The target was a DUF3343 domain-containing protein from Actinomycetota, or possibly one domain of it: MNESNCYVILFDSTHQALSGEKALKEGGIKHAVINTPREFSVDCGISLRVEPHLKDDAVSALDAGGVMHAGVEPYRSRWK

The starting binder was an antibody Fv, numbered here sequentially along each chain: VH: QVQLQESGPGLVKPSQTLSLTCTVSAYSITSGDLWNWIRQHPGKGLEWIGYINDKGKTYYNPSLKSRVTISRDTSKNQFSLKLSSVTAADTAVYYCARLSFAEDGASWGQGTTLTVSS VL: DIQMTQSPSSLSASVGDRVTITCRASQNIYMQLAWYQQKPGKVPKPLIYSASSLQSGVPSRFSGSGSGTDFTLTISSLQPEDVATYFCHQLLLTPFTFGAGTKLELK

The site centred on a target loop running from Thr36 to Gly45, with Arg38 and Asp43 as its charged landmarks. Beside it lay the strand residues Val33, Ile34, Asn35 and Ile46, and a helix bearing Thr14, His15, Leu18 and Glu21. The heavy chain addressed the loop, while the light chain covered the strands and helix. All structures and binding outcomes here were computed, and none was measured experimentally.

After heavy-chain Lys55Leu with light-chain Met31Tyr/Ser50Trp, the binder showed a loss in predicted affinity relative to the starting design. Heavy-chain Lys55 had hydrogen-bonded to target Ser41, and light-chain Ser50 to target Asn35, which light-chain Met31 only grazed. The variant could not be placed reliably on the target. Trading polar partners for hydrophobic bulk may have been the cost, and the starting design remained the current lead.

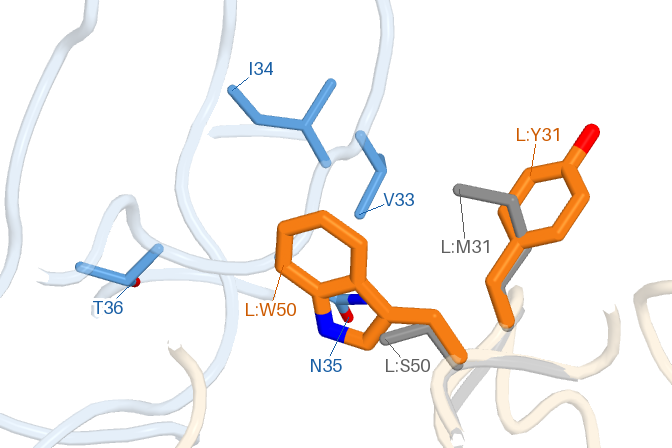
Light-chain Ser50Trp/Met31Tyr overlaid on the earlier pose near target Val33 to Thr36, with old side chains gray, new ones orange and target residues blue. These views use one predicted model apiece and draw its polar contacts as dashes; the text goes by what most predictions agree on, which may be fewer bonds.

Heavy-chain Gly32Asn stabilized the modelled complex. This CDR-H1 glycine had made no lasting contact, whereas asparagine packed against target Arg38, probably filling unused space beside the loop. The variant became the current lead.

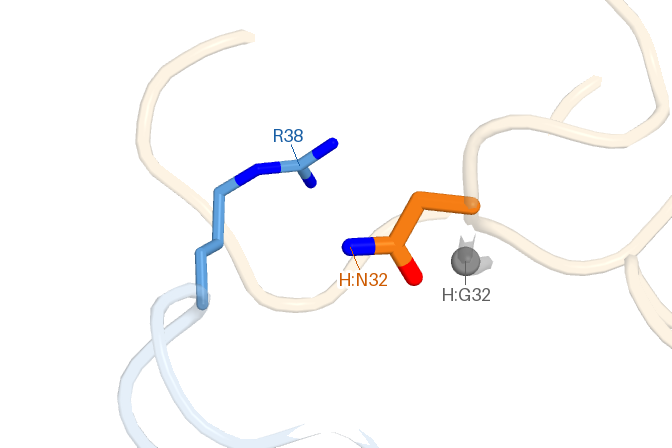
Heavy-chain Gly32Asn beside target Arg38.

Heavy-chain Lys55Phe with light-chain Met31Tyr/Leu93Asn made predicted binding much weaker. In the current lead, heavy-chain Lys55 formed a salt bridge with target Asp43, light-chain Leu93 rested on target Thr14, and light-chain Met31 had no steady partner. No dependable pose emerged. Phenylalanine cannot form that salt bridge, but the blame could not be divided among the mutations.

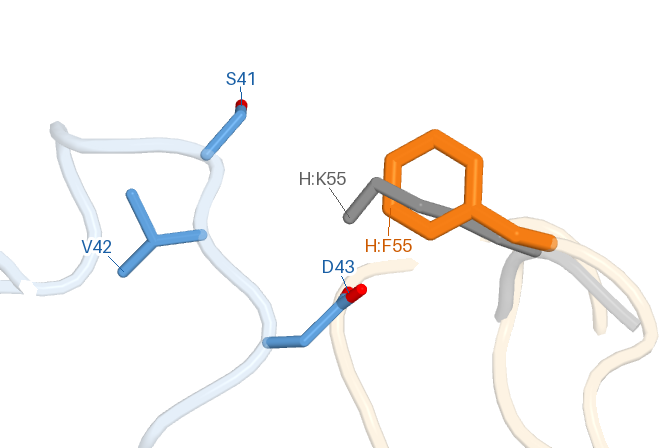
Heavy-chain Lys55Phe overlaid on the earlier pose near target Ser41, Val42 and Asp43.

With heavy-chain Phe101Ser, computed binding moved sharply downward. The CDR-H3 ring had lain against target Gly45, and the serine variant had no well-defined pose. Glycine leaves its backbone open to a large, flat neighbour, and serine was presumably too small to cover it.

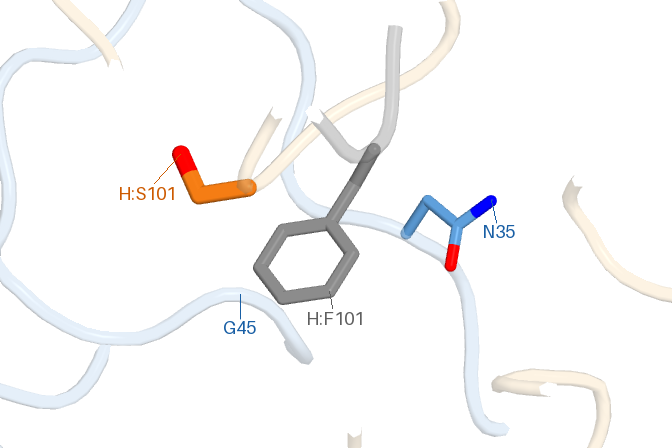
Heavy-chain Phe101Ser overlaid on the earlier pose near target Asn35 and Gly45.

After light-chain Met31Asp, the binder showed a large loss in predicted affinity. The pose became uncertain, although the methionine had held no steady contact, so lost contacts did not explain the result. A carboxylate may have been costly to desolvate near target Val33 and Ile34.

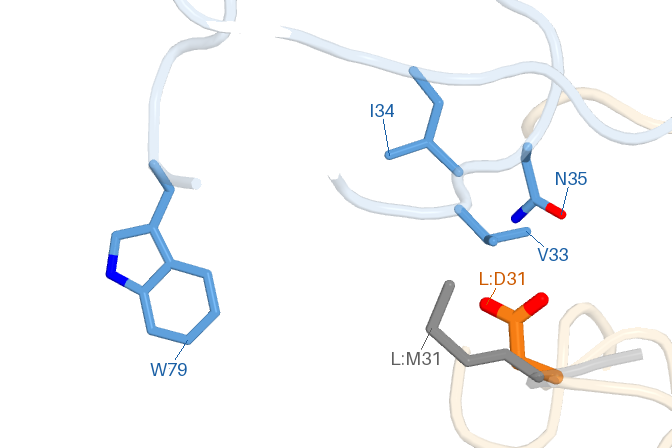
Light-chain Met31Asp near target Val33, Ile34, Asn35 and Trp79.

Heavy-chain Asn32Asp destabilized the modelled complex. Asparagine had packed on target Arg38, and an acid might have seemed a natural partner, yet the variant found no reliable pose. Heavy-chain Asp33 and Asp104 were already nearby, so further negative charge may have been unwelcome.

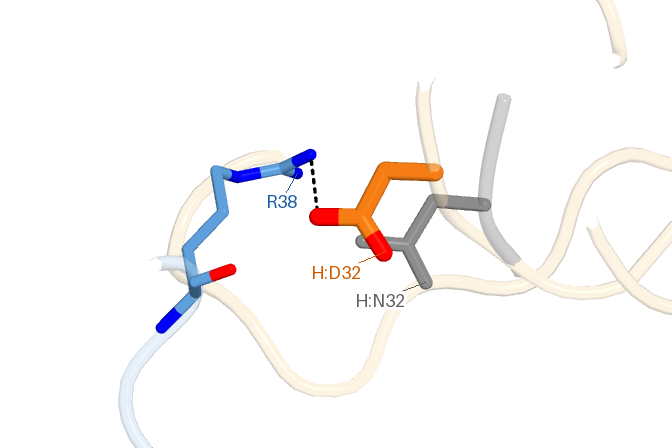
Heavy-chain Asn32Asp beside target Arg38.

Heavy-chain Phe101Ile with light-chain Ser50Lys made predicted binding much weaker. These mutations replaced the ring on target Gly45 and the hydroxyl bonded to target Asn35, and the variant could not be positioned with confidence. Branched isoleucine may have been a poor substitute for a flat ring, or lysine too long for the serine's place.

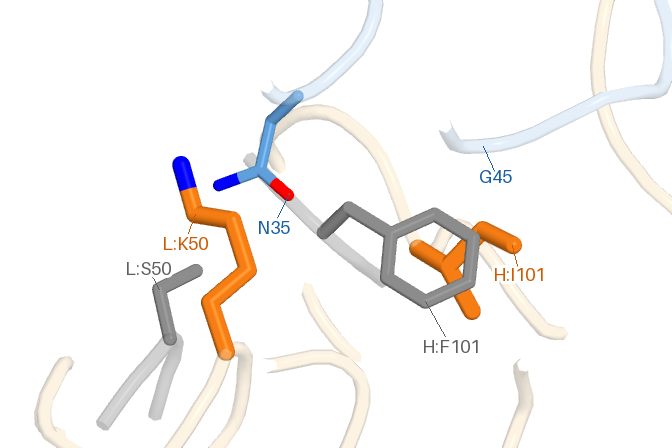
Heavy-chain Phe101Ile and light-chain Ser50Lys near target Asn35 and Gly45.

With heavy-chain Asn32Arg/Phe101Tyr and light-chain Met31Phe, computed binding moved upward. Where asparagine had only packed on target Arg38, heavy-chain Arg32 also hydrogen-bonded to the backbone of target Thr36 and Pro37, and to target Arg38 through its own backbone. Its long reach and hydrogen-bond donors plausibly suited the loop's carbonyls despite the like charge nearby. Heavy-chain Tyr101 kept a ring on target Gly45 and added a backbone hydrogen bond to target Asn35. Light-chain Phe31 lay across target Val33, Ile34 and Asn35, a surface the methionine had left largely unused. Elsewhere, heavy-chain Lys57 gained a salt bridge with target Asp43. No mutation could be credited alone, and all three passed into the current lead.

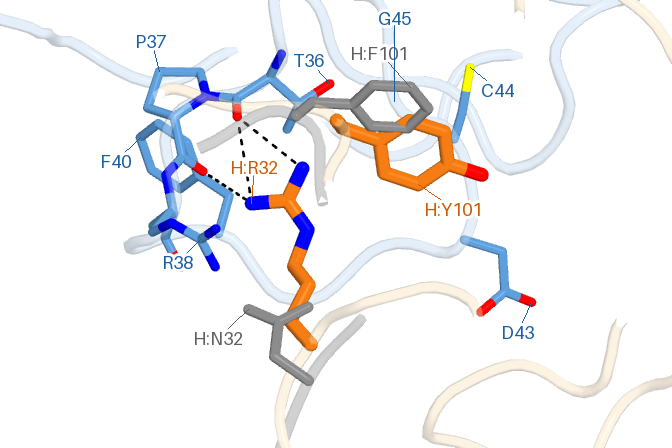
Heavy-chain Asn32Arg/Phe101Tyr against the target loop, including Pro37, Arg38 and Gly45.

After heavy-chain Ser100Thr, predicted affinity was roughly on a par with the current lead. Both residues hydrogen-bonded to target Arg38, and the added methyl group seemed to matter little. Serine was retained.

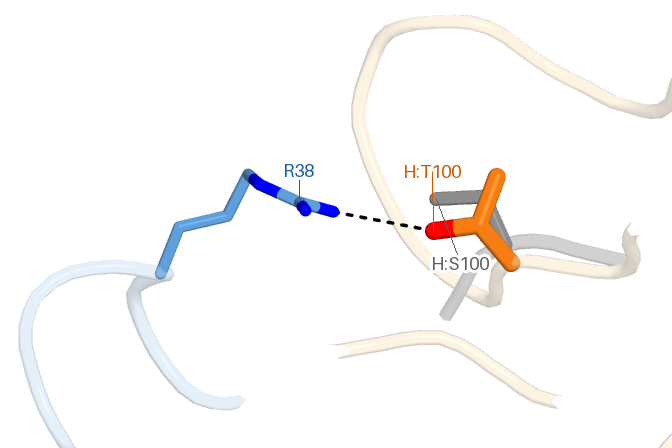
Heavy-chain Ser100Thr beside target Arg38.

Heavy-chain Arg98Lys with light-chain Tyr30Asn/Leu93Arg greatly destabilized the modelled complex. Light-chain Tyr30 had packed on target Leu18, Glu21 and Val33 while hydrogen-bonding to the glutamate, and light-chain Leu93 had covered target Thr14, His15 and Leu18. Heavy-chain Arg98 sat near the like charge of target Arg38, which lysine would not relieve. No credible pose remained, perhaps because the helix lost its hydrophobic cover.

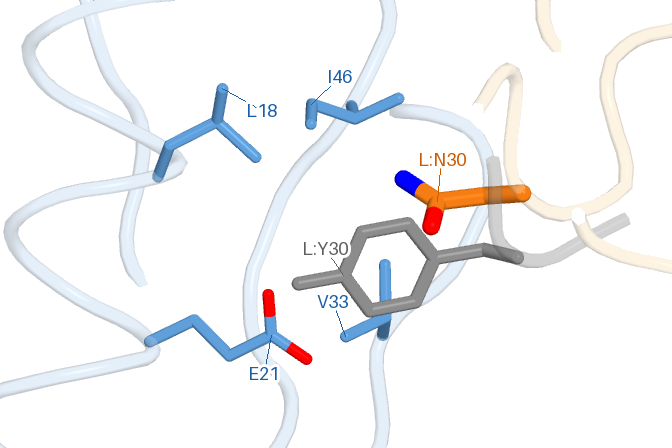
Light-chain Tyr30Asn near target Leu18, Glu21, Val33 and Ile46.

Heavy-chain Tyr101Lys made predicted binding weaker. Lysine still reached target Gly45 and also packed on target Asp43 and Cys44, while heavy-chain Tyr51 and Asn53 gained contacts with that aspartate. However, the backbone bond to target Asn35 disappeared, heavy-chain Arg32 let go of target Thr36 and Pro37, and heavy-chain Asp54 came close to the like charge of target Asp43. A long, flexible side chain apparently replaced the ring only in part.

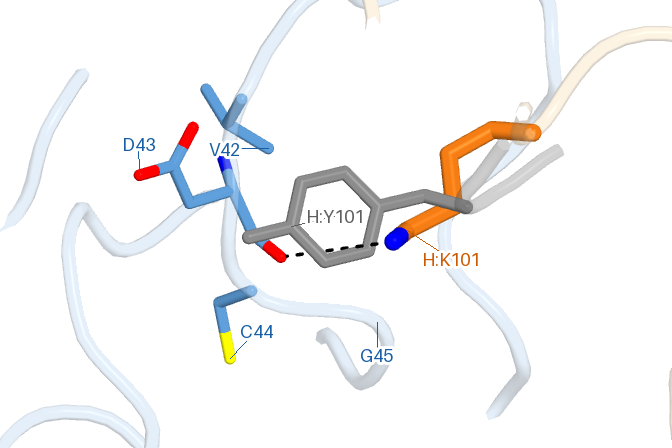
Heavy-chain Tyr101Lys near target Val42 to Gly45, with the old binder laid onto the new pose.

With heavy-chain Arg32Gly/Ala102Ile and light-chain Leu93Met, computed binding moved steeply downward, and the pose was unresolved. Glycine removed the arginine side chain that had gripped the target loop's backbone, a plausible cause. But heavy-chain Ala102 against target Arg38 and light-chain Leu93 on the target helix changed too, so the loss could not be assigned.

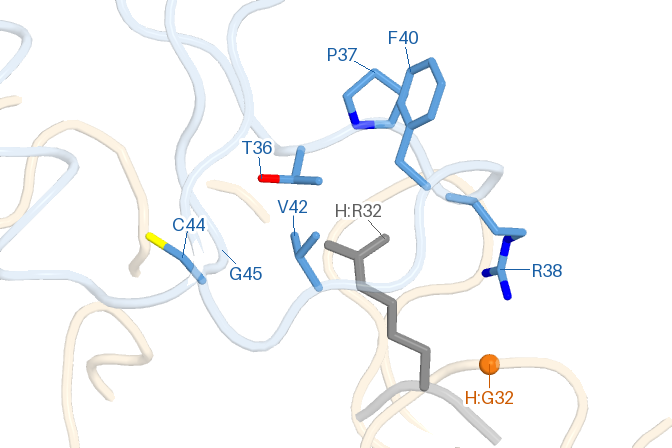
Heavy-chain Arg32Gly beside the target loop, including Thr36, Pro37 and Arg38.

After heavy-chain Lys55His with light-chain Tyr30Leu/Phe31Met, the binder showed a large loss in predicted affinity and no trustworthy pose. The lysine had engaged target Ser41 and Asp43, which shorter, mostly neutral histidine would struggle to match. The light-chain mutations removed the rings spanning target Leu18 and Val33 to Asn35, along with the hydroxyl bonded to target Glu21. Hydrophobicity alone may not have replaced their shape.

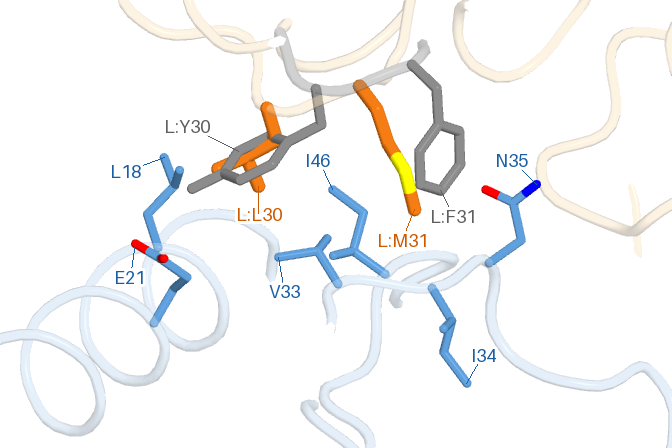
Light-chain Tyr30Leu/Phe31Met near target Leu18, Glu21 and Val33 to Asn35.

Heavy-chain Ala102Ser with light-chain Gln32Lys stabilized the modelled complex. Serine packed on target Arg38 as alanine had, and lysine preserved glutamine's hydrogen bond to target Asn35 and its packing on target Ile46. The visible difference lay at heavy-chain Arg32, which left target Thr36 and Pro37 for the backbone of target Phe40 and Val42. That seating may have been better, though the mutated residues' own contacts did not explain the gain. Both mutations joined the current lead.

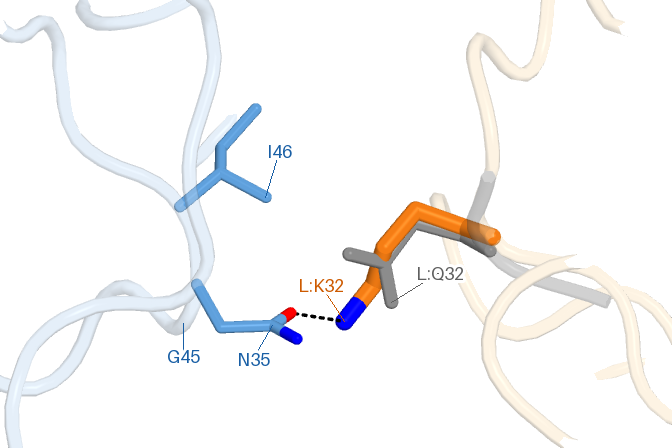
Light-chain Gln32Lys near target Asn35, Gly45 and Ile46.

Heavy-chain Asp33Tyr/Asn53Leu/Lys57Arg made predicted binding weaker. Tyrosine merely packed on target Arg38, where aspartate had formed a salt bridge. Leucine pressed on target Asp43, which asparagine had only brushed, and arginine kept lysine's salt bridge to it. Meanwhile, heavy-chain Lys55 lost its own bridge to that residue, and heavy-chain Arg32 swapped the backbone of target Val42 for that of Arg38. Added packing seemingly failed to repay the lost charge pairing.

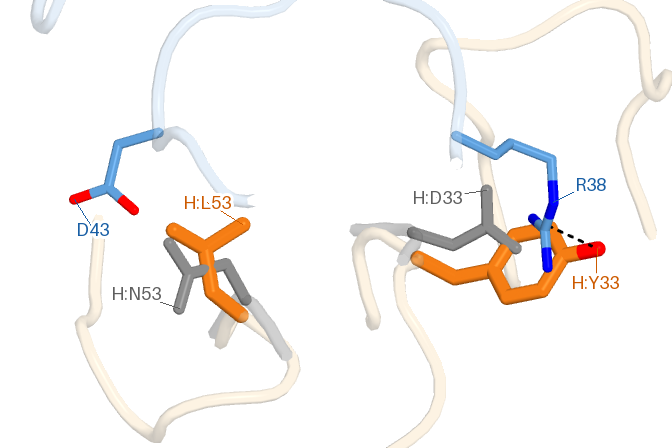
Heavy-chain Asp33Tyr/Asn53Leu beside target Arg38 and Asp43.

With heavy-chain Tyr101Gly and light-chain Lys32Phe/Leu92Thr, computed binding fell sharply, and no convincing pose was found. The mutations stripped the ring from target Gly45, removed a hydrogen-bond donor to target Asn35 and shortened the side chain packed on target Thr14 and Leu18. The result fitted the earlier sensitivity of heavy-chain position 101 without isolating it.

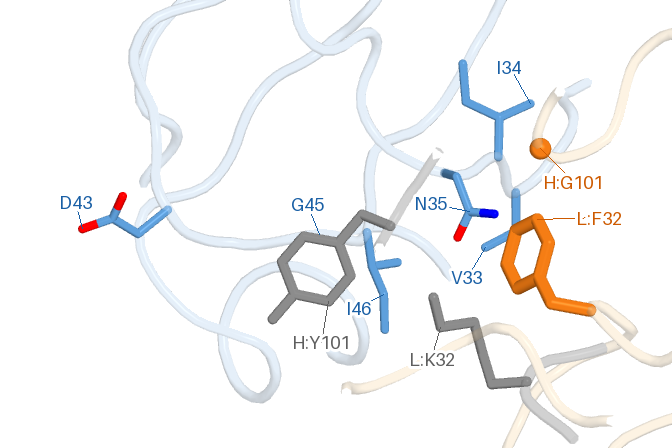
Light-chain Lys32Phe and heavy-chain Tyr101Gly near target Asn35, Gly45 and Ile46.

After heavy-chain Lys57His, the binder showed a large loss in predicted affinity. Histidine hydrogen-bonded to target Asp43 and packed against it, but lysine's salt bridge was gone. Losing that charge pair probably hurt in this background, and the current lead was kept.

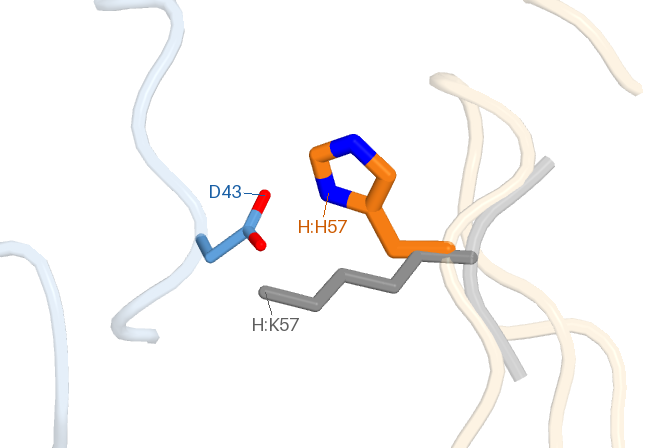
Heavy-chain Lys57His beside target Asp43.

Heavy-chain Lys57His with light-chain Ser53Asn/Leu93Met stabilized the modelled complex. Histidine again exchanged the salt bridge for a hydrogen bond and packing, but now heavy-chain Asn53 and Tyr59 also bonded to target Asp43. Light-chain Met93 rested on target Thr14 as leucine had, and light-chain Leu92 gained a backbone hydrogen bond to that threonine. Light-chain position 53 had no steady contact before or after. Since the histidine alone had been harmful, one or both light-chain mutations evidently changed its context, perhaps by subtly reseating the Fv. All three were carried forward.

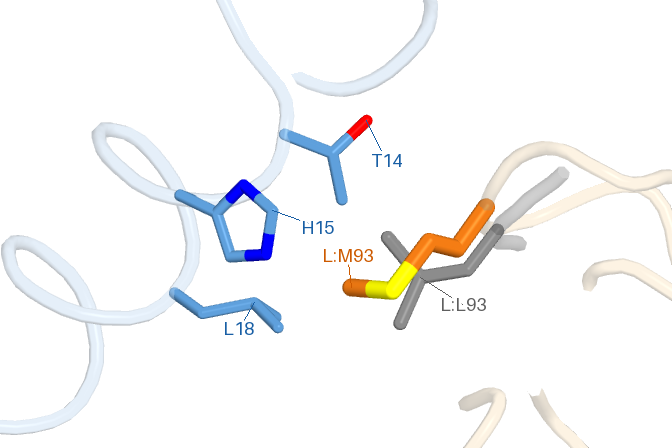
Light-chain Leu93Met near target Thr14, His15 and Leu18.

That variant was the best overall, with a confidently modelled interface and far stronger predicted binding than the start. It carried heavy-chain Gly32Arg/Lys57His/Phe101Tyr/Ala102Ser and light-chain Met31Phe/Gln32Lys/Ser53Asn/Leu93Met.

Its sequence was: VH: QVQLQESGPGLVKPSQTLSLTCTVSAYSITSRDLWNWIRQHPGKGLEWIGYINDKGHTYYNPSLKSRVTISRDTSKNQFSLKLSSVTAADTAVYYCARLSYSEDGASWGQGTTLTVSS VL: DIQMTQSPSSLSASVGDRVTITCRASQNIYFKLAWYQQKPGKVPKPLIYSASNLQSGVPSRFSGSGSGTDFTLTISSLQPEDVATYFCHQLLMTPFTFGAGTKLELK

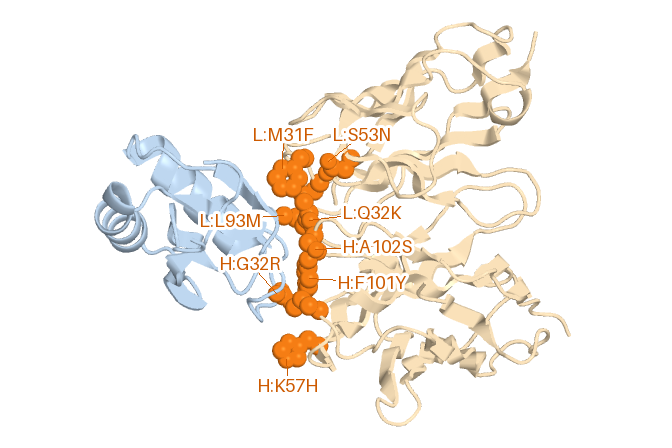
The final complex, with the target pale blue, the binder pale orange and side chains differing from the start as orange spheres.

Against this target, the predictions favored a polar grip on the loop. That meant heavy-chain Arg32 reaching its backbone, heavy-chain Asp33 pairing with target Arg38, and heavy-chain Lys55 with neighbouring hydrogen-bond donors around target Asp43. They favored an aromatic ring at heavy-chain position 101 over target Gly45. Along the strands and helix they favored aromatic light-chain residues 30 and 31, a long donor at light-chain 32 for target Asn35, and leucine or methionine at light-chain 92 and 93 against target Thr14. Many of these preferences rested on combined mutations. The clearest things to avoid were a small or flexible replacement for the ring at heavy-chain 101, aspartate at heavy-chain 32 or light-chain 31, and giving up a salt bridge to target Asp43 without a wider hydrogen-bond network to take its place.